# Editing a minibinder against D-aminoacyl-tRNA deacylase

The target was a bacterial D-aminoacyl-tRNA deacylase.

Target sequence: MDAGKNHEWLKKGNHVRKSKAGERGRMKAVIQRVSRAEVRVDDKITGTIGAGIVVLLGVGQDDTATDAEKLCAKIAGLRIFEDARGRMNLSLMEINGEILVVSQFTLMADCSRGRRPSFVKAAPPDRAEILYDHFVETCRCLGIPTATGRFRTVMEVSLTNSGPVTLMLDSRGKKDKE

Starting binder, 66 residues: QNSHPLARLLIKAHERAEELLRENDRKGKGDVVEFDLEEGVEKLKVRAFWDKEEKEVEILRLRLEQ

Predicted starting complex, target first:
């Protein structure tokens, strides 16, 4: 249980659900364990990290600040780093790792209705940016050094895989015990 | 497997890079490879090399659009 301000607003919960429109988007992340990573926009570095995690973040139409907080907490607590015996028993925070957050709206693509992908589940850009920024701020409030790309740009990500370890998470689904 | 295409492509990028780098090593070629991958709407342009000091494959470039 986090302390202070993070707890107070989580306690209020979400009193209003958005209207249901068939399948709703869920905030999604693809994470990649790295020994280093950076992101460039127009050949300029906008973010760089050492050992830690790259997060490719997709924000859905019905996502809330709570979804960002839940997803951030899941990522921070994943035991995907090796301990002294080589077992994946350590979390990002336990190794004092860093996180690089990159927006990737295509994670919200829906290809179930034919060959043309649909992005109806993706949040409109302005809302997506607010929640993306909230996700980043949540990581920083947990004490995780956090770097970012630039929202709504073509980004080139450079990384050194560690493992590799690649996972898909969302804010509302249960993850298996991996 | 129900993982998203992007997750599959990241896994494939590592696997393909290892394959090509091993082939290059057998042929006495360089330590850098380039290739493209796509699945669904996801496209990756990959440049990778063998980092001899870390004994790891490094992905030098993943081009992500918007």
């Amino acid at each position: 249980m986090d302390a202070g301000k993070n707890h107070e607003w989580l306690k209020k919960g979400n009193h209003v659900r958005k209207s249901k429109a068939g399948e709703r988007g869920r905030m999604k992340a693809v994470i990649q364990r790295v020994s280093r990573a950076e992101v460039r926009v127009d050949d300029k570095i906008t973010g760089t990290i050492g050992a830690g995690i790259v997060v490719l973040l997709g924000v859905g139409q019905d996502d809330t600040a709570t979804d960002a907080e839940k997803l951030c907490a899941k990522i921070a607590g994943l035991r995907i780093f090796e301990d002294a015996r080589g077992r994946m028993n350590l979390s990002l925070m336990e190794i004092n790792g860093e996180i690089l957050v990159v927006s990737q709206f295509t994670l919200m693509a829906d290809c179930s209705r034919g060959r043309r992908p649909s992005f109806v589940k993706a949040a409109p850009p302005d809302r997506a940016e607010i929640l993306y920024d909230h996700f980043v701020e949540t990581c920083r409030c947990l004490g995780i050094p956090t770097a970012t790309g630039r929202f709504r740009t073509v980004m080139e990500v450079s990384l050194t895989n560690s493992g590799p370890v690649t996972l898909m998470l969302d804010s509302r689904g249960k993850k298996d015990k991996e | 497997q129900n993982s998203h295409p992007l997750a599959r492509l990241l896994i494939k990028a590592h696997e393909r890079a290892e394959e090509l780098l091993r082939e290059n090593d057998r042929k006495g070629k360089g330590d850098v490879v380039e290739f493209d991958l796509e699945e669904g709407v996801e496209k990756l342009k990959v440049r990778a090399f063998w980092d001899k000091e870390e004994k790891e494959v490094e992905i030098l470039r993943l081009r992500l659009e918007q």

All structures and binding changes were computed predictions, and none was measured in the lab.

## Mutant 1: L64Q

Binder L64, in strand 3, made a backbone hydrogen bond with target M155. Predicted binding after L64Q was about the same. The glutamine rested against M155 without that bond, while binder L62 and E65 reached target L56 and F105. These changes may have offset each other. The starting design remained the current lead.

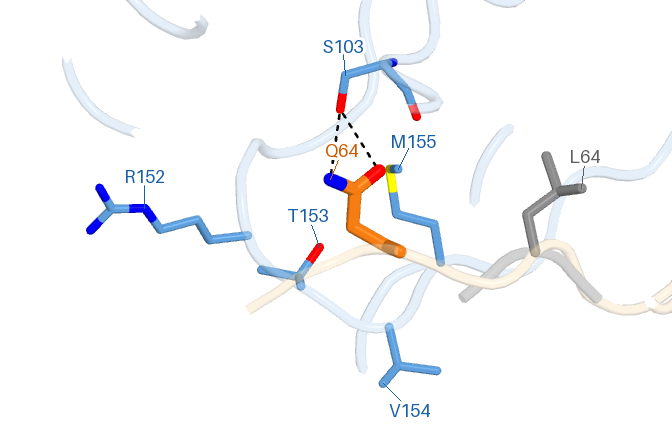
L64Q near target M155, with the old binder overlaid on the new pose, the old side chain gray, the new one orange and target residues blue. These views use one predicted model apiece and draw its polar contacts as dashes; the description keeps to bonds found in a majority of the models.

## Mutant 2: E42R and Q66Y

Binder E42, in strand 2, hydrogen-bonded to target T106, and the binder's terminal Q66 lay against target F105. The double mutant was predicted to lose affinity. It could not be placed reliably on the target, so there were no contacts to interpret, and neither edit could be singled out.

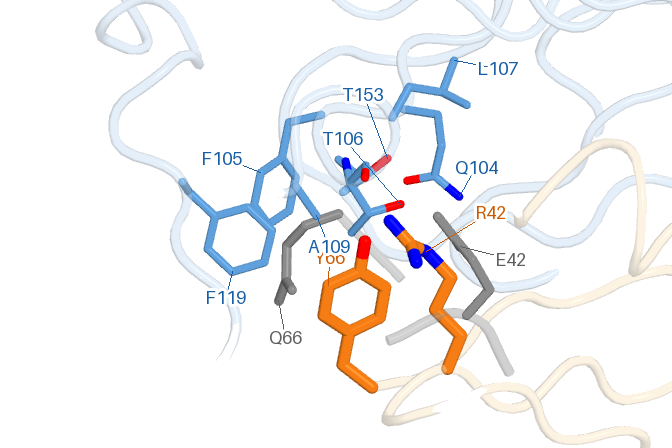
E42R and Q66Y, overlaid on the earlier pose, near target F105 and T106.

## Mutant 3: Q1N and Q66N

At the binder's two ends, Q1 had no steady target contact and Q66 touched target F105. In the model, this mutant engaged the target more strongly than the current lead did, and both edits were carried forward.

N1 still had no steady partner, while the shorter amide of N66 lay against target F151. Binder V57, L62 and L64 gained packing with target N161, L56 and M155, respectively. Strand 3 may have settled more closely, though the credit could not be divided between the edits.

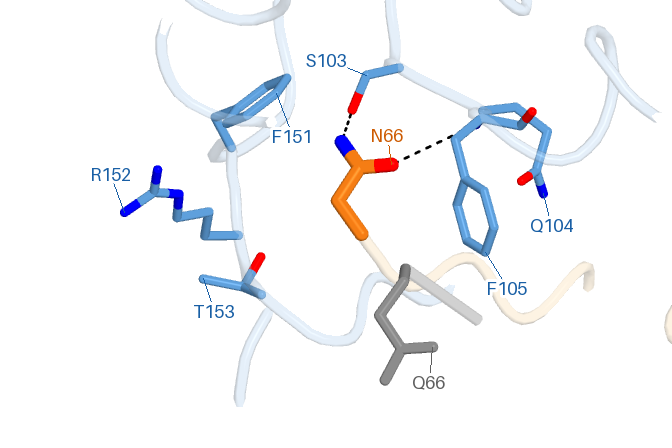
Q66N near target F105 and F151.

## Mutant 4: E58R

Binder E58, in strand 3, only grazed target R36, L159 and T160. Given E58R, the model expected essentially unaltered binding, and the edit was not kept. The arginine touched R36 and hydrogen-bonded to T160. Repulsion between the two positive charges may have cancelled the benefit.

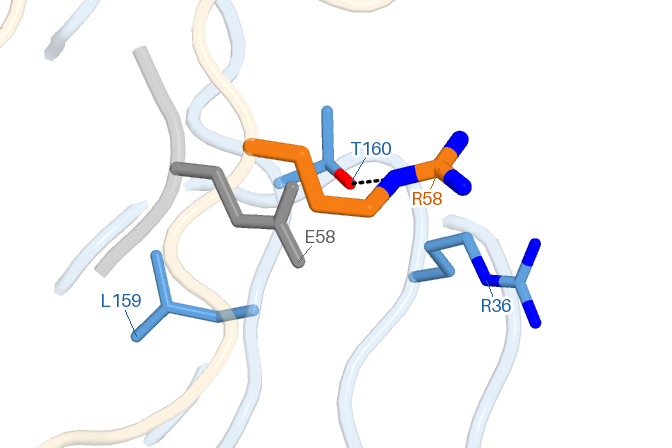
E58R beside target R36, L159 and T160.

## Mutant 5: H4S

Binder H4, in the opening loop, hydrogen-bonded to the backbone of target T106 and touched target L107 and M168. Predicted binding after H4S was about the same, so H4 stayed. Serine retained only the M168 contact, suggesting that the histidine's other interactions added little.

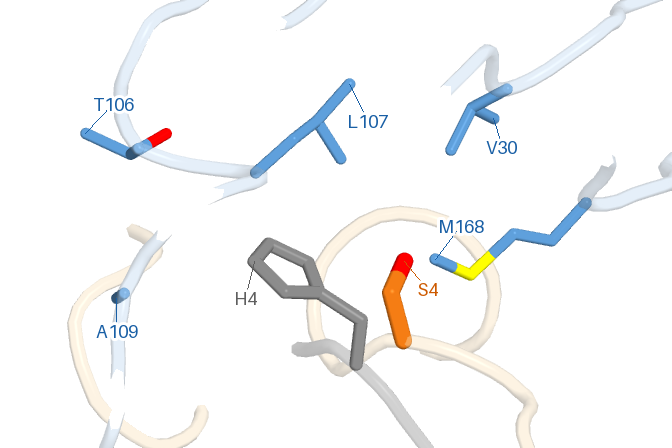
H4S near target T106, L107 and M168.

## Mutant 6: R63V

Binder R63, in strand 3, rested on target V154. The R63V mutant was predicted to roughly keep the affinity of the current lead, which it did not replace. Valine only brushed target V154, M155 and E156. Its preference for strands may have made up for the reduced contact.

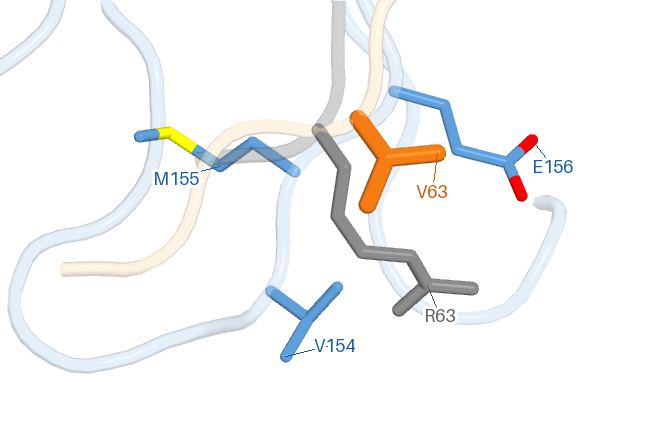
R63V beside target V154, M155 and E156.

## Mutant 7: I11Y and V57Y

Binder I11, in helix 1, touched target T166, while binder V57, in strand 3, packed against target N161 and shared a backbone hydrogen bond with it. As modelled, the double mutant engaged the target less strongly than the current lead did. No dependable binding arrangement emerged. Either aromatic ring may have been too bulky for its site.

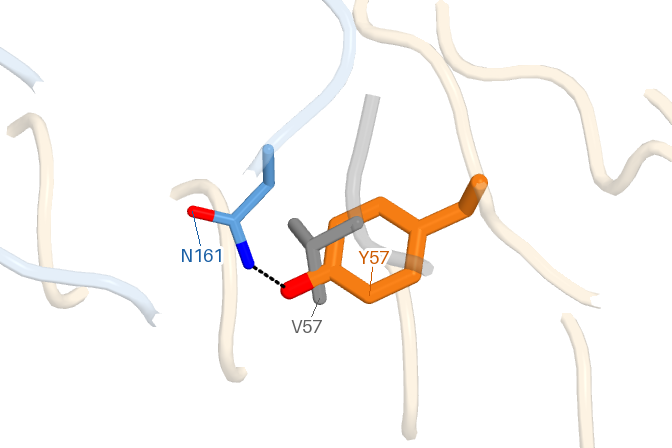
V57Y beside target N161.

## Mutant 8: L62Y

Binder L62, in strand 3, touched target L56 and paired its backbone with target V157. Given L62Y, the model expected diminished binding. Tyrosine kept the pairing, hydrogen-bonded to target Q32 and touched target V157 and L159, but binder V57 lost its hold on target N161. The larger ring may have made its contacts at the cost of displacing the strand.

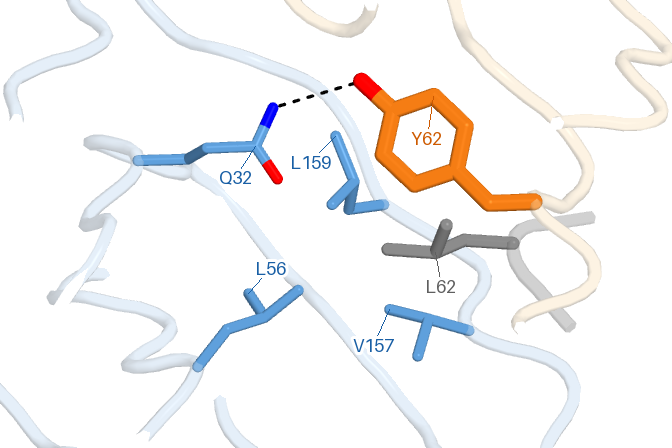
L62Y among target Q32, L56, V157 and L159.

## Mutant 9: E42Y

Binder E42 still hydrogen-bonded to target T106. Predicted binding after E42Y was much stronger, and this mutant became the current lead.

Tyrosine preserved a hydrogen bond to T106 and added packing against target Q104 and T106, while binder N66 reached target S103. The likely advantage was a broad ring that covered this uncharged patch without giving up hydrogen bonding.

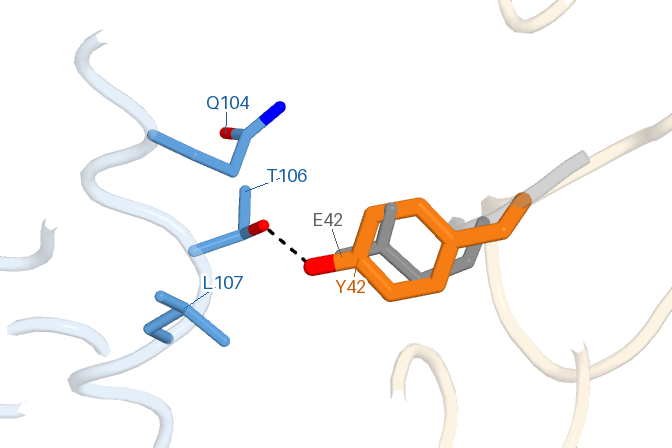
E42Y near target Q104, T106 and L107.

## Mutant 10: L60Q

Binder L60, in strand 3, made only glancing contact with target V157 and S158. The L60Q mutant was predicted to lose affinity. Q60 gained a backbone hydrogen bond to S158, and binder H14 bonded to target N161, so the contacts did not explain the loss. A hydrophobic side chain may have been needed to support the strand.

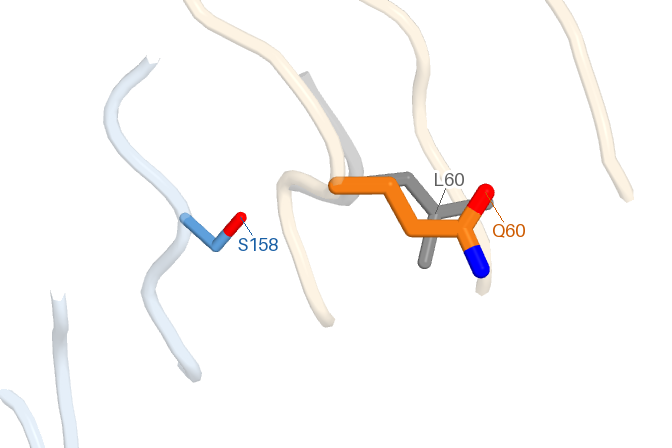
L60Q beside target S158.

## Mutant 11: V57L

Binder V57 held target N161 through both packing and a backbone hydrogen bond. In the model, the V57L mutant engaged the target far less strongly than the current lead did.

Leucine kept the bond but lost the packing, and binder E56 and I59 lost their packing with target T160 and L159. The N161 contact had disappeared harmlessly in earlier mutants, so the likelier cause was a wider disturbance of strand 3 when a longer side chain replaced the compact, β-branched valine.

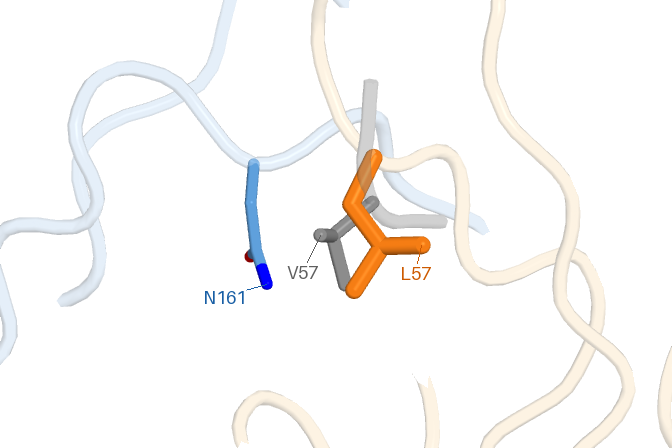
V57L beside target N161.

## Mutant 12: Y42E and E56K

Binder Y42 covered target Q104 and T106, hydrogen-bonding to the latter, and binder E56, in strand 3, touched target T160. Given both edits, the model expected diminished binding. E42 kept only the hydrogen bond, and K56 found no steady partner. The loss fitted the earlier benefit of tyrosine, but the effect of E56K was not isolated.

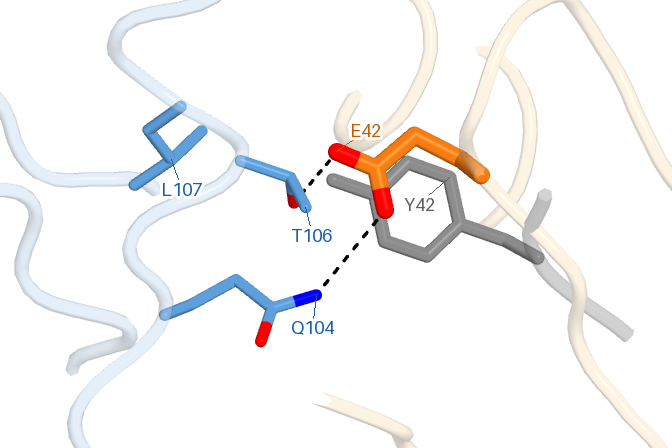
Y42E near target Q104, T106 and L107.

## Mutant 13: R63Y

In the current lead, binder R63 touched target V154 and also formed a salt bridge with target E156. Predicted binding after R63Y was weaker. Tyrosine scarcely reached target M155, and binder R61 took over the salt bridge. Valine had been tolerated in a lead without the R63 bridge, so either that charge pair now mattered or the ring fitted poorly.

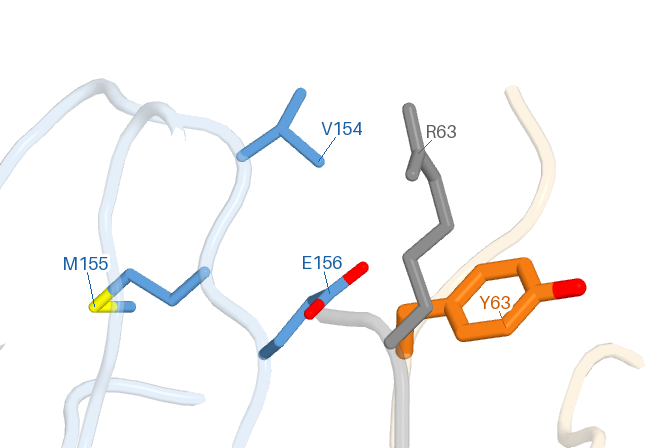
R63Y beside target V154, M155 and E156.

## Mutant 14: L10W and L60Q

Binder L10, in helix 1, leaned on target T166, and binder L60 skimmed target V157 and S158. The double mutant was predicted to lose a great deal of affinity, and its position on the target was uncertain. L60Q alone had cost less, suggesting that tryptophan added to the damage, perhaps by crowding the helix face.

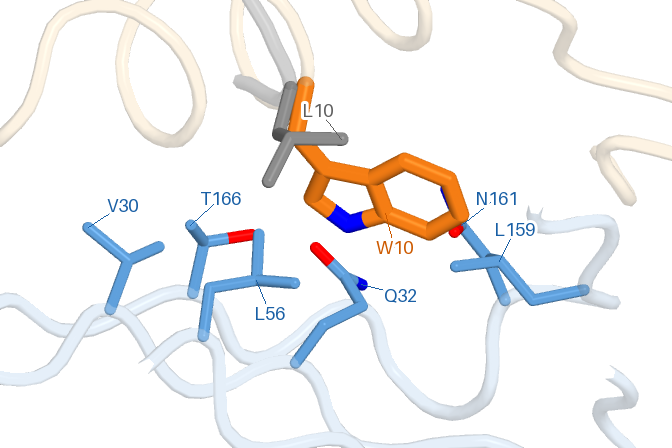
L10W, overlaid on the earlier pose, near target V30, Q32 and T166.

## Mutant 15: L10N

Binder L10, which touched target T166, was next edited alone. As modelled, the L10N mutant engaged the target far less strongly than the current lead did. The prediction gave no trustworthy placement. Taken with the tryptophan mutant, this suggested that seating the helix required a medium-sized hydrophobic residue here.

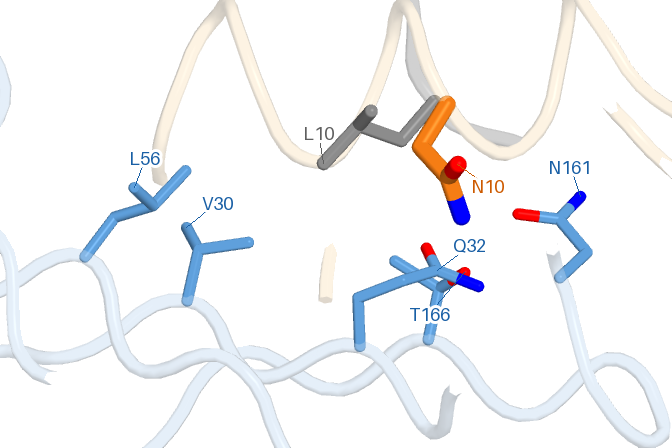
L10N, overlaid on the earlier pose, near target V30, Q32 and T166.

## Mutant 16: I59E

Binder I59, in strand 3, packed against target L159 and paired with its backbone. Given I59E, the model expected improved binding, and this mutant became the current lead.

The binder shifted on the target. E59 formed a salt bridge with target R36 and touched target S158, while binder L60 took over the pairing and packing with L159. Binder H14 and V41 gained contacts with target N161 and P117, though binder L10 left target T166. The gain probably came from matching R36 with an opposite charge while a neighbouring leucine kept L159 covered.

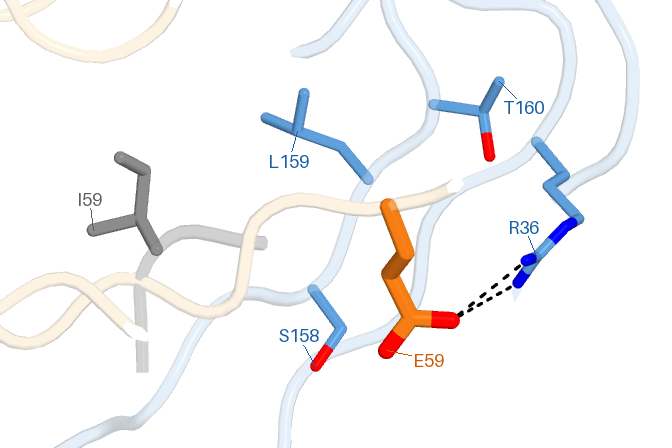
I59E near target R36, S158 and L159, with the old binder overlaid on the new pose.

## Mutant 17: L60Q

Binder L60 now lay against target L159 and shared a backbone hydrogen bond with it. Predicted binding after L60Q was much weaker.

The binder shifted again. Glutamine kept the backbone bond but lost the packing, and the salt bridge from binder E59 to target R36 disappeared. The edit probably cost more than before because L60 had taken on a direct hydrophobic role at the interface.

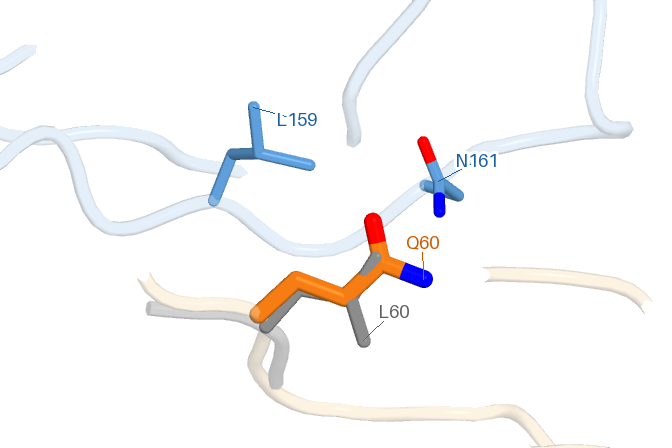
L60Q near target L159 and N161.

## The final design

The best design was mutant 16, carrying Q1N, E42Y, I59E and Q66N. Its interface was modelled with confidence, and its predicted binding was far better than that of the starting design.

Final sequence: NNSHPLARLLIKAHERAEELLRENDRKGKGDVVEFDLEEGVYKLKVRAFWDKEEKEVEELRLRLEN

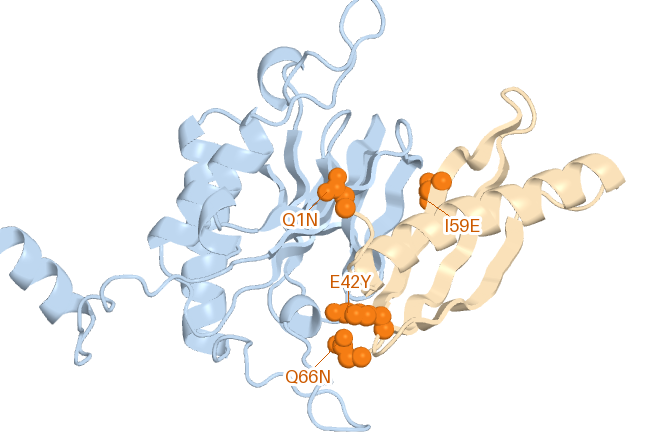
The final complex, with the target pale blue, the binder pale orange and the side chains that differ from the start as orange spheres.

## What this target wants from a binder

The predictions favored a binder strand running along target V157 to T160, held by backbone hydrogen bonds at binder positions 58, 60 and 62. Along it, they preferred compact valine at 57, glutamate at 59 facing target R36, and leucine at 60 and 62. Larger residues at 57, glutamine at 60 and tyrosine at 62 or 63 were disfavored, even when they added hydrogen bonds.

At target Q104 to T106, the predictions favored a side chain able to both pack and hydrogen-bond: tyrosine at binder position 42 gave the largest computed gain. Asparagines at binder positions 1 and 66 helped as a pair.

The binder's helix completed the interface, with L6, A7 and I11 against target L56, L107, V30 and T166, and binder H14 bonded to target N161. Leucine was preferred at binder position 10 over asparagine and probably tryptophan. Binder positions 4, 58, 63 and 64 each tolerated an edit in earlier leads, but the two single L60Q mutants showed that an edit's predicted cost could change once the binder moved.